The surface covered by this nanobody lay across several strands of a MoaD/ThiS family protein from Gammaproteobacteria and the loops beside them, mixing exposed aromatic side chains with acidic and basic ones. Every structure here was computed, and changes in binding refer to how a predictive model scored each variant's interface, with nothing measured.

Target sequence: MPKVKITSNLHRFFPILADDNLNLAGQSVSEVIQNIEKLAPGFTNYIMDERGAVRRHVVICIDEEFIVDRKNLSDKITEANTLYVFQALTGG

Starting nanobody: QVQLQESGGGLVQPGGSLRLSCAASGDTSSLLAMGWYRQSPGKQRELVATISKKGSTYHVYSVKGRFTISRENAKNAWYLQMNSLKPEDTGVYYCHAADSGLRESWGQGTQVTVSS

Backbone model:
């Protein structure tokens, strides 16, 4: 299962996502994101818009590279990968 | 964690150009995403453009084709070339970095003003 690392500003809303050893099943970004949603209901409201695309303020990396498909999240993931989700929101 | 310093902001006329620079110091080896955000008066800070460790770029739709992010690995620096500037591009521009430990760093901000 790929490792998943979620930006710390979401940990206050979803403490279960703060685990340093978070691993979730999935062969695509979409599948991993849906499994994050199952673990932390409401998570996708923070990272996806009403059309199911990644919000413009959210950055998603597979290892050291950005995902390509921000609309359908079809990028492939293997168990050797780490999925990073950054939501760089600052107060306001 | 890294320290970030922006430069290159200023006052320009509509249609003009500016080039913002961000210099990073400290432990830069784990940086994954390096980018630029901006904050207009009365609005939340928003992503403008970002570049990955391996060089892929993402630009938000409102700046695509006008702004270009680039990175110079040897200098631990990244840049925002801003062309065809519009009054709505006015704001404080912040460089930003995120690393593999989920740490985020921000610069102090540089003012960009587009006015005739």
């Amino acid at each position: 299962m790929p490792k998943v690392k979620i930006t710390s500003n979401l940990h206050r809303f979803f403490p279960i996502l703060a685990d340093d050893n978070l691993n979730l099943a999935g062969q695509s970004v979409s599948e991993v994101i849906q499994n994050i949603e199952k673990l932390a209901p409401g998570f996708t409201n923070y990272i996806m818009d009403e059309r199911g695309a990644v919000r413009r303020h959210v950055v998603i990396c597979i290892d050291e590279e950005f995902i390509v498909d921000r609309k359908n999240l079809s990028d492939k993931i293997t168990e050797a990968n780490t999925l990073y989700v950054f939501q760089a929101l600052t107060g306001g | 964690q890294v320290q970030l310093q922006e430069s290159g902001g200023g006052l320009v006329q509509p249609g003009g150009s500016l080039r913002l620079s961000c210099a990073a110091s400290g432990d830069t080896s784990s940086l994954l995403a390096m980018g630029w955000y901006r904050q207009s008066p009365g609005k939340q800070r928003e992503l403008v453009a970002t570049i990955s460790k391996k060089g892929s770029t993402y630009h938000v739709y409102s700046v695509k084709g006008r702004f270009t992010i680039s990175r110079e690995n040897a200098k631990n620096a990244w840049y925002l070339q801003m062309n065809s500037l519009k009054p709505e591009d006015t704001g404080v521009y912040y460089c930003h970095a995120a690393d593999s430990g989920l740490r985020e760093s921000w610069g102090q901000g540089t003012q960009v003003t587009v006015s005739s």

Residues are numbered sequentially along each chain, without an antibody numbering scheme. All mutations were in the binder, and each mutant was built on and compared with the working design, the best one up to that point.

Ser52Asn with Tyr58Trp, both in CDR2, gave a large predicted loss. Ser52 had hydrogen-bonded to target Glu65 and touched Phe66, while Tyr58 had rested against target Phe66 and Arg70. The mutant had no reliable pose. Both replacements were larger and may have crowded Phe66, but their effects could not be separated.

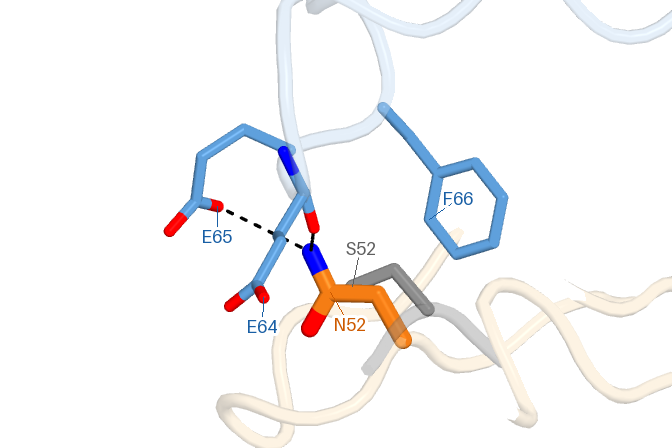
Ser52Asn near target Glu64, Glu65 and Phe66, with the old side chain in gray, the new one in orange and target residues in blue. Throughout, dashed lines are the polar contacts of just the one model drawn; a bond that most other predictions lack is treated as absent in the text.

Ser52Asn paired with Leu102Phe in CDR3 was far inferior by the score. Leu102 had nestled among target Lys5, Ile6, Tyr84 and Phe86. The model could not place this mutant with confidence, and either mutation might have been responsible.

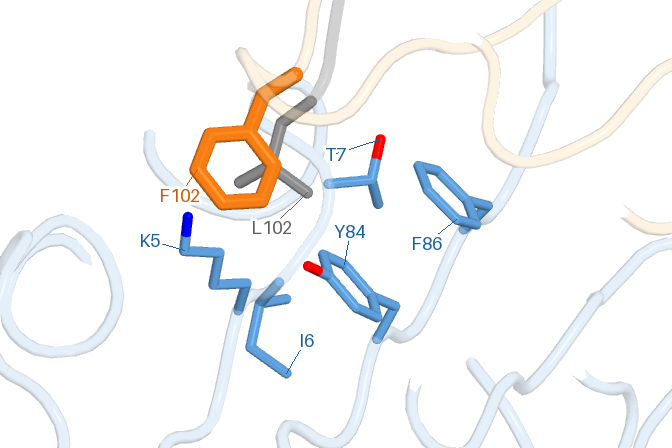
Leu102Phe, overlaid on the earlier pose, near target Lys5, Ile6, Tyr84 and Phe86.

With Asp99Phe and Leu102Asn in CDR3, predicted affinity fell sharply. Asp99 had made no lasting contact with the target, and the mutant's placement was uncertain. A polar amide would plausibly be a poor substitute for leucine between two aromatic rings, though removing Asp99 could also have disturbed the loop.

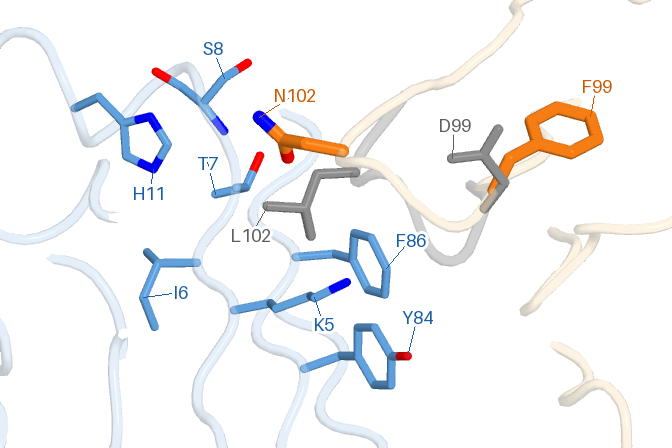
Leu102Asn and Asp99Phe, overlaid on the earlier pose, near target Lys5, Ile6, His11, Tyr84 and Phe86.

Leu102Phe alone was predicted to diminish binding greatly. Leucine's packing gave way to a complex with no dependable pose. Since both side chains are hydrophobic, the site probably selected for size and shape as well. This mutation was enough to account for the earlier loss alongside Ser52Asn.

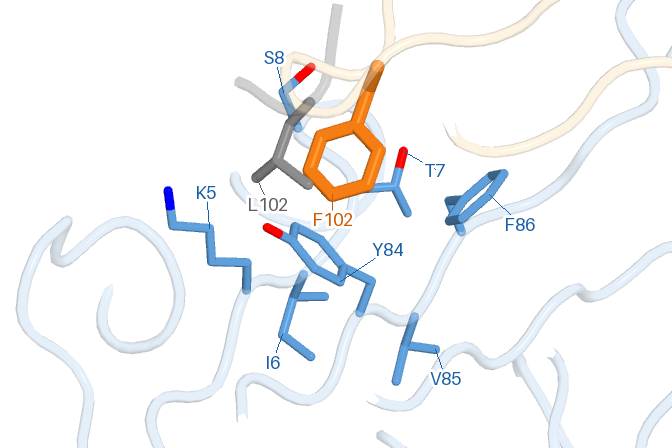
Leu102Phe near target Lys5, Ile6, Tyr84 and Phe86.

Lys54Gly in CDR2 and Ser100Lys in CDR3 together produced a predicted gain and entered the working design. Gly54 kept the backbone hydrogen bond to target Glu64 while shedding lysine's packing against Glu64 and Glu65. Ser100 had hydrogen-bonded through its backbone to target Lys5, whereas Lys100 lay against Tyr84 and formed a salt bridge with Glu64, as binder Lys53 lost its own. Binder Ser56 also gained a backbone hydrogen bond to target Glu65 and contact with Phe66. Either the new charge pairing or a better-seated CDR2 could have explained the gain.

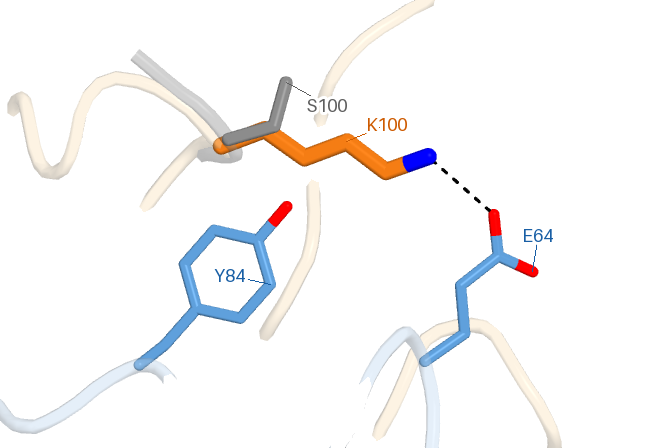
Ser100Lys beside target Glu64 and Tyr84.

Lys100Ser combined with Glu104Gly was expected to reduce affinity severely. The pair removed the lysine that bridged to target Glu64 and a CDR3 glutamate that had touched target Ala88, and no trustworthy pose emerged. Serine had already been workable at position 100, so suspicion fell on Gly104, which may have loosened the loop.

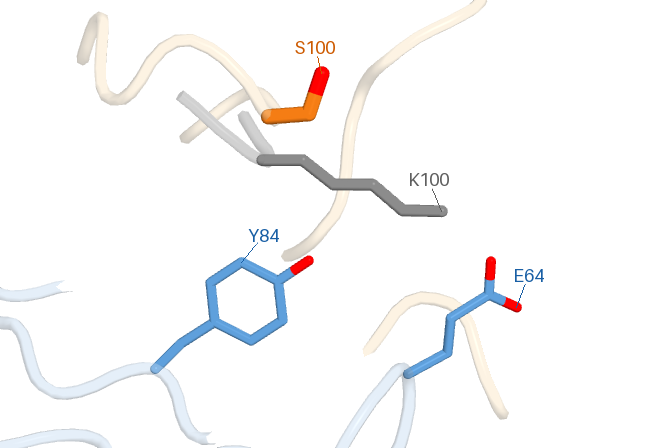
Lys100Ser, overlaid on the earlier pose, beside target Glu64 and Tyr84.

Gly54Thr scored as far inferior. Threonine touched target Glu64 and hydrogen-bonded to Glu65, but the backbone bond to Glu64 disappeared, as did two hydrogen bonds from binder Ser56 to target Glu65 and Phe66. A restored salt bridge from binder Lys53 did not compensate. Glycine and lysine had both allowed the backbone bond, suggesting that threonine's branch near the main chain distorted the turn.

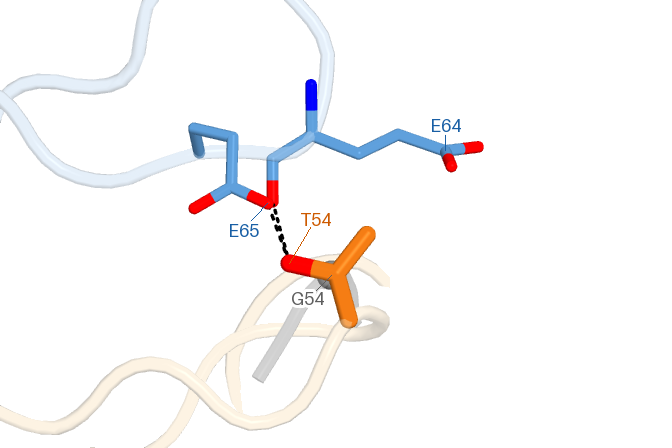
Gly54Thr beside target Glu64 and Glu65.

In CDR1, Leu32Gly with Ala33Leu brought a steep predicted loss. Leu32 had covered target Cys61 and Tyr84, and Ala33 had met Phe66 and Phe86. The mutant's pose was unresolved. Stripping away one hydrophobic side chain while enlarging its neighbor may have spoiled the fit over this patch.

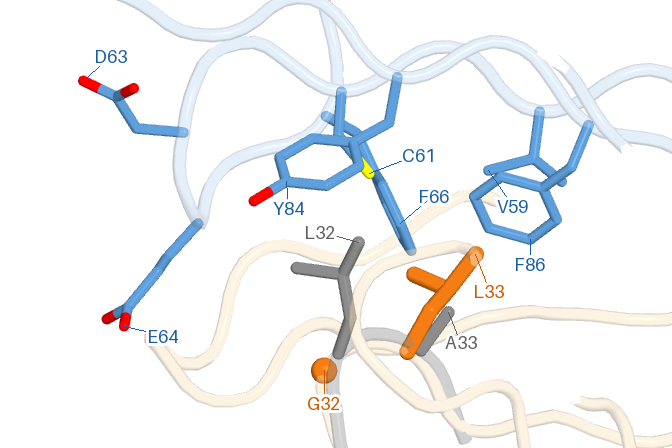
Ala33Leu and Leu32Gly, overlaid on the earlier pose, near target Cys61, Phe66, Tyr84 and Phe86.

Ser52Ala was predicted to boost binding and was carried forward. Serine had hydrogen-bonded to target Glu65 and the backbone of Glu64, while alanine simply packed against Glu65 and Phe66. Those bonds may not have repaid the cost of taking a hydroxyl out of water, leaving a methyl group better suited to the space beside the ring.

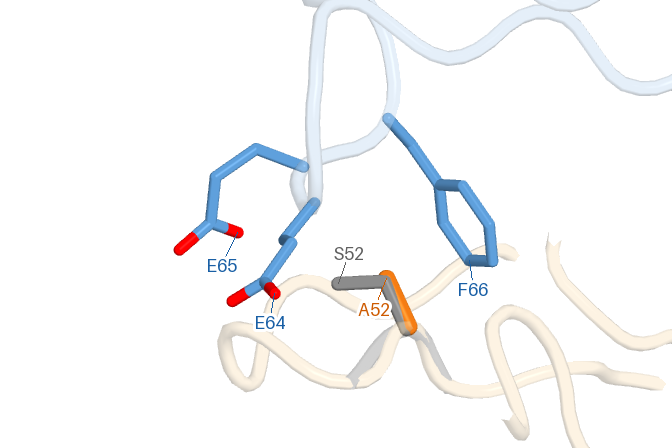
Ser52Ala beside target Glu64, Glu65 and Phe66.

Predicted affinity fell with Thr28Ile in CDR1. Neither side chain made steady contact with the target. Binder Ser56 lost its packing against target Phe66, but the contacts offered no clear explanation.

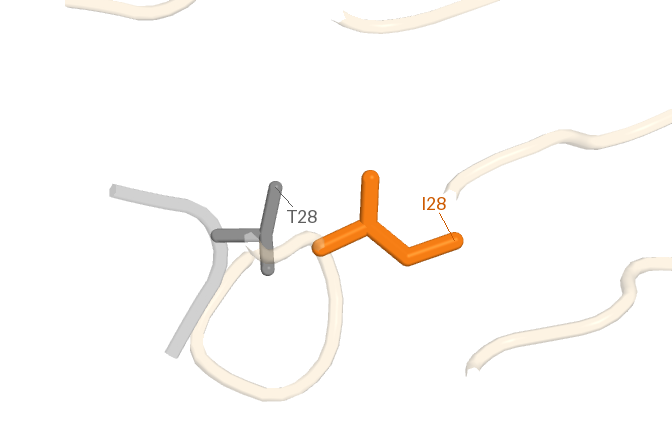
Thr28Ile, with no target residue close enough to be drawn.

Ala33Ile together with Gly101Glu in CDR3 was superior by the score, and both joined the working design. Isoleucine retained alanine's contacts with target Phe66 and Phe86 and reached Cys61, which binder Leu32 gave up. Where glycine had made no steady contact, Glu101 formed a salt bridge with target Lys5, although it also approached the like-charged Asp20. Binder Tyr37 and His96 picked up contacts with target Thr90 and Phe86, respectively. Fuller hydrophobic packing was a plausible cause, but neither mutation was tested alone.

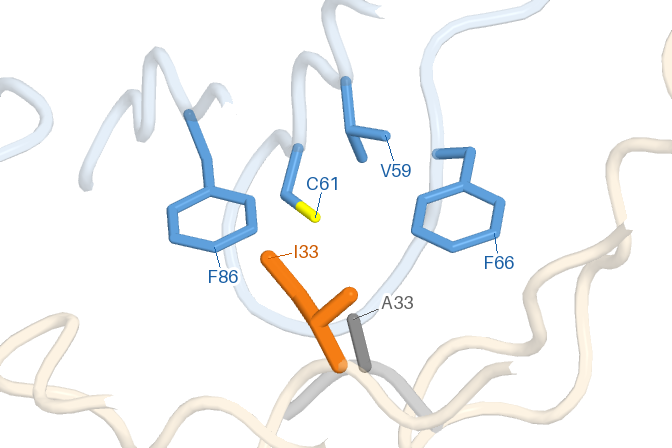
Ala33Ile among target Val59, Cys61, Phe66 and Phe86.

Tyr58Met with Leu102Tyr was expected to reduce affinity substantially. Methionine still lay against target Phe66 and Arg70 but lost tyrosine's hydrogen bond to the Arg56 backbone. Tyr102 kept contact with target Phe86 and hydrogen-bonded to Thr7 and the Gln87 backbone, abandoning Lys5, Ile6 and Tyr84. Binder Ile33 also slipped off target Phe66. The shift suggested again that a ring did not fit leucine's site, though Met58 may have contributed.

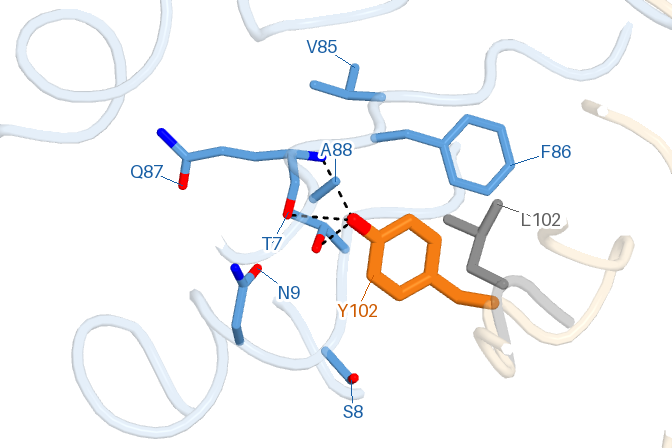
Leu102Tyr near target Thr7, Phe86 and Gln87.

Thr57Trp in CDR2 and Glu104Phe amounted to a predicted loss. Position 57 only grazed target Phe66 with either side chain. Phe104 kept glutamate's contacts with target Phe86 and Leu89, but lacked its packing on Ala88 and its hydrogen bond to the Leu89 backbone. Binder Tyr37 and Trp106 also lost touch with target Thr90, so a looser hold on the target's tail may have been the cause.

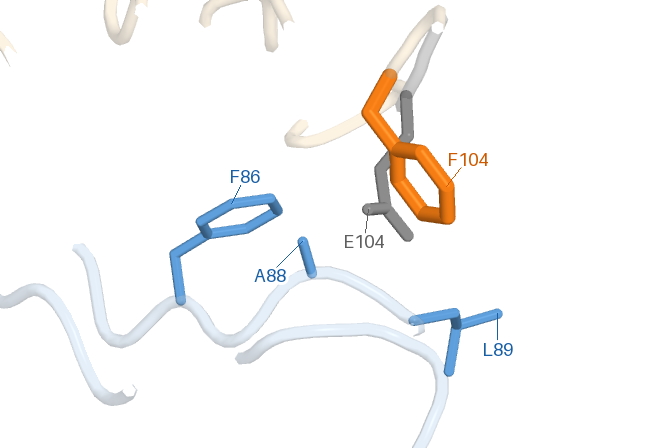
Glu104Phe beside target Phe86, Ala88 and Leu89.

Lys53His in CDR2 left predicted affinity essentially unchanged and was not adopted. Both side chains leaned on target Glu64. Lysine no longer formed a salt bridge there, which may be why its charge was dispensable.

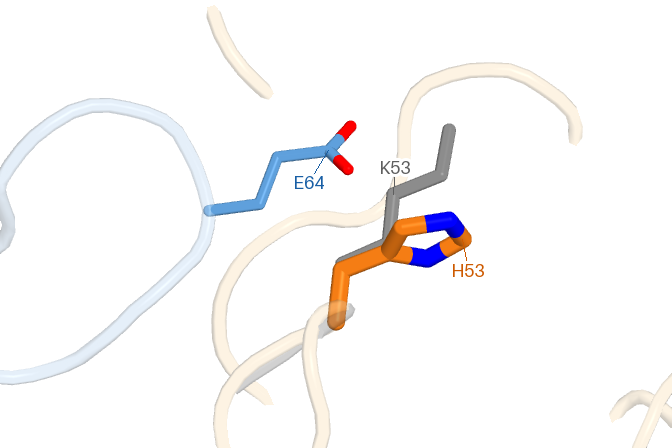
Lys53His beside target Glu64.

For Ile33Gln with His96Ser in CDR3, the predicted loss was large. Glutamine stayed against target Phe66 and Phe86 but no longer reached Cys61, and serine lost histidine's contacts with Phe86 and Ala88. Binder Glu104 also left target Phe86. One mutation added polarity and the other removed bulk, and both probably weakened the cover over the hydrophobic patch.

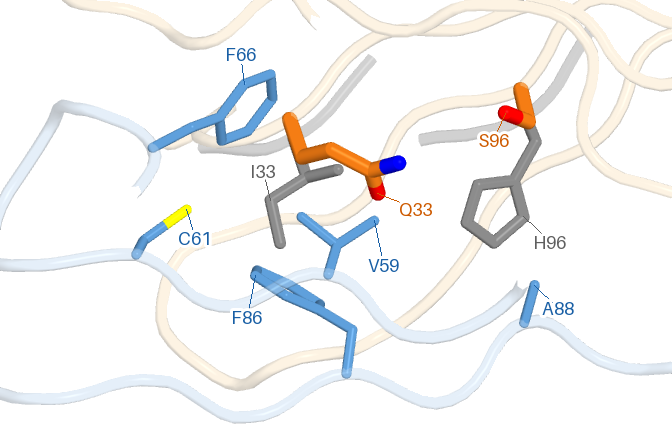
Ile33Gln and His96Ser near target Cys61, Phe66, Phe86 and Ala88.

Lys100Ser with Glu101Arg scored about level with the working design, which was retained. Ser100 kept a backbone hydrogen bond to target Lys5 but lost the salt bridge to Glu64. Arg101 made no steady contact, removing both the attraction to target Lys5 and the repulsion from Asp20. These charge pairs therefore seemed to add little overall, unless the changes offset each other.

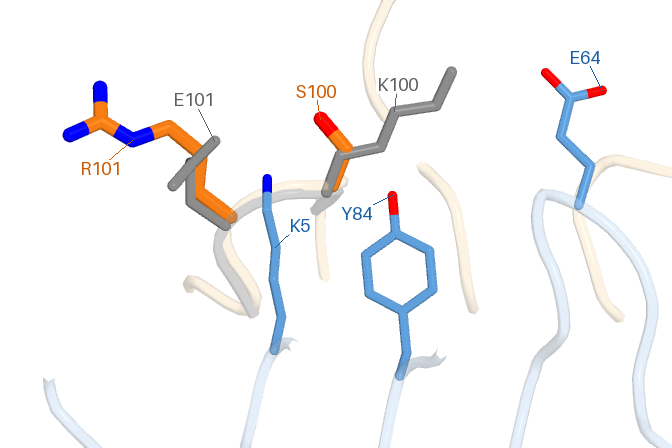
Lys100Ser and Glu101Arg near target Lys5, Glu64 and Tyr84.

Ile33Leu and Thr57Ile made no appreciable difference to predicted binding and were not kept. Leucine held on to target Phe66 and Phe86, exchanging Cys61 for Val59, while position 57 remained at the fringe. The patch appeared to accept either aliphatic side chain, hinting that Leu32Gly had driven the earlier CDR1 loss, albeit in a different background.

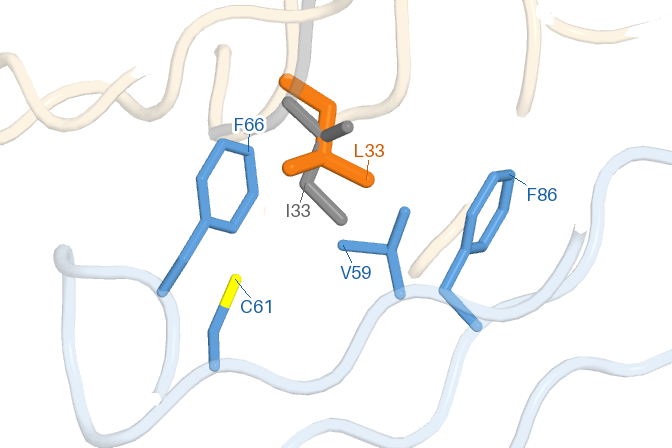
Ile33Leu among target Val59, Cys61, Phe66 and Phe86.

Ala52Tyr with Gly54Glu was predicted to diminish binding drastically. Alanine had fitted against target Glu65 and Phe66, and glycine had hydrogen-bonded to the Glu64 backbone, but the mutant had no credible pose. Tyrosine may have been too bulky, and the new glutamate may have been repelled by the two on the target.

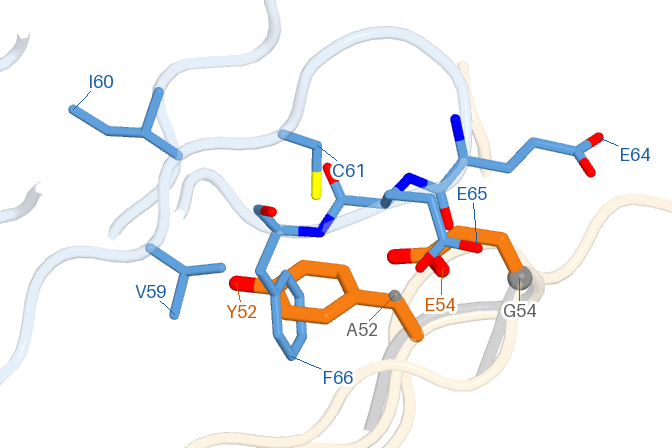
Ala52Tyr and Gly54Glu, overlaid on the earlier pose, near target Cys61, Glu64, Glu65 and Phe66.

The best design overall carried Ala33Ile, Ser52Ala, Lys54Gly, Ser100Lys and Gly101Glu. It was far superior to the starting nanobody by the score, and its interface was predicted with confidence.

Final nanobody: QVQLQESGGGLVQPGGSLRLSCAASGDTSSLLIMGWYRQSPGKQRELVATIAKGGSTYHVYSVKGRFTISRENAKNAWYLQMNSLKPEDTGVYYCHAADKELRESWGQGTQVTVSS

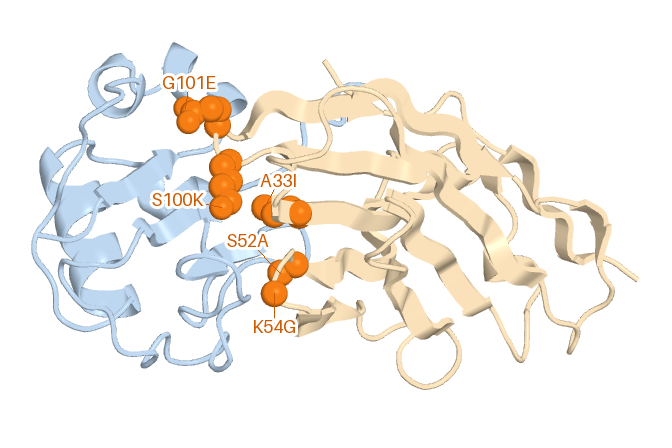
The whole final complex, with the target in pale blue, the binder in pale orange and side chains that differ from the start as orange spheres.

The predictions favored close hydrophobic cover of target Cys61, Phe66, Tyr84 and Phe86. On the binder, that meant leucine at 102 and isoleucine or leucine at 33, with Leu32, Tyr58 and His96 retained, although those three were changed only in pairs with other mutations. Against target Glu64 to Phe66, the preference was for small residues, alanine at 52 and glycine at 54, with the backbone hydrogen bond intact. Glu104, which hydrogen-bonded to the target's tail, also seemed worth keeping, while positions 53, 100 and 101 tolerated changes in charge. The clearest things to avoid were an aromatic ring at 102 and threonine at 54. Paired mutations also argued, less firmly, against larger residues at 52 and polar ones at 33 or 102.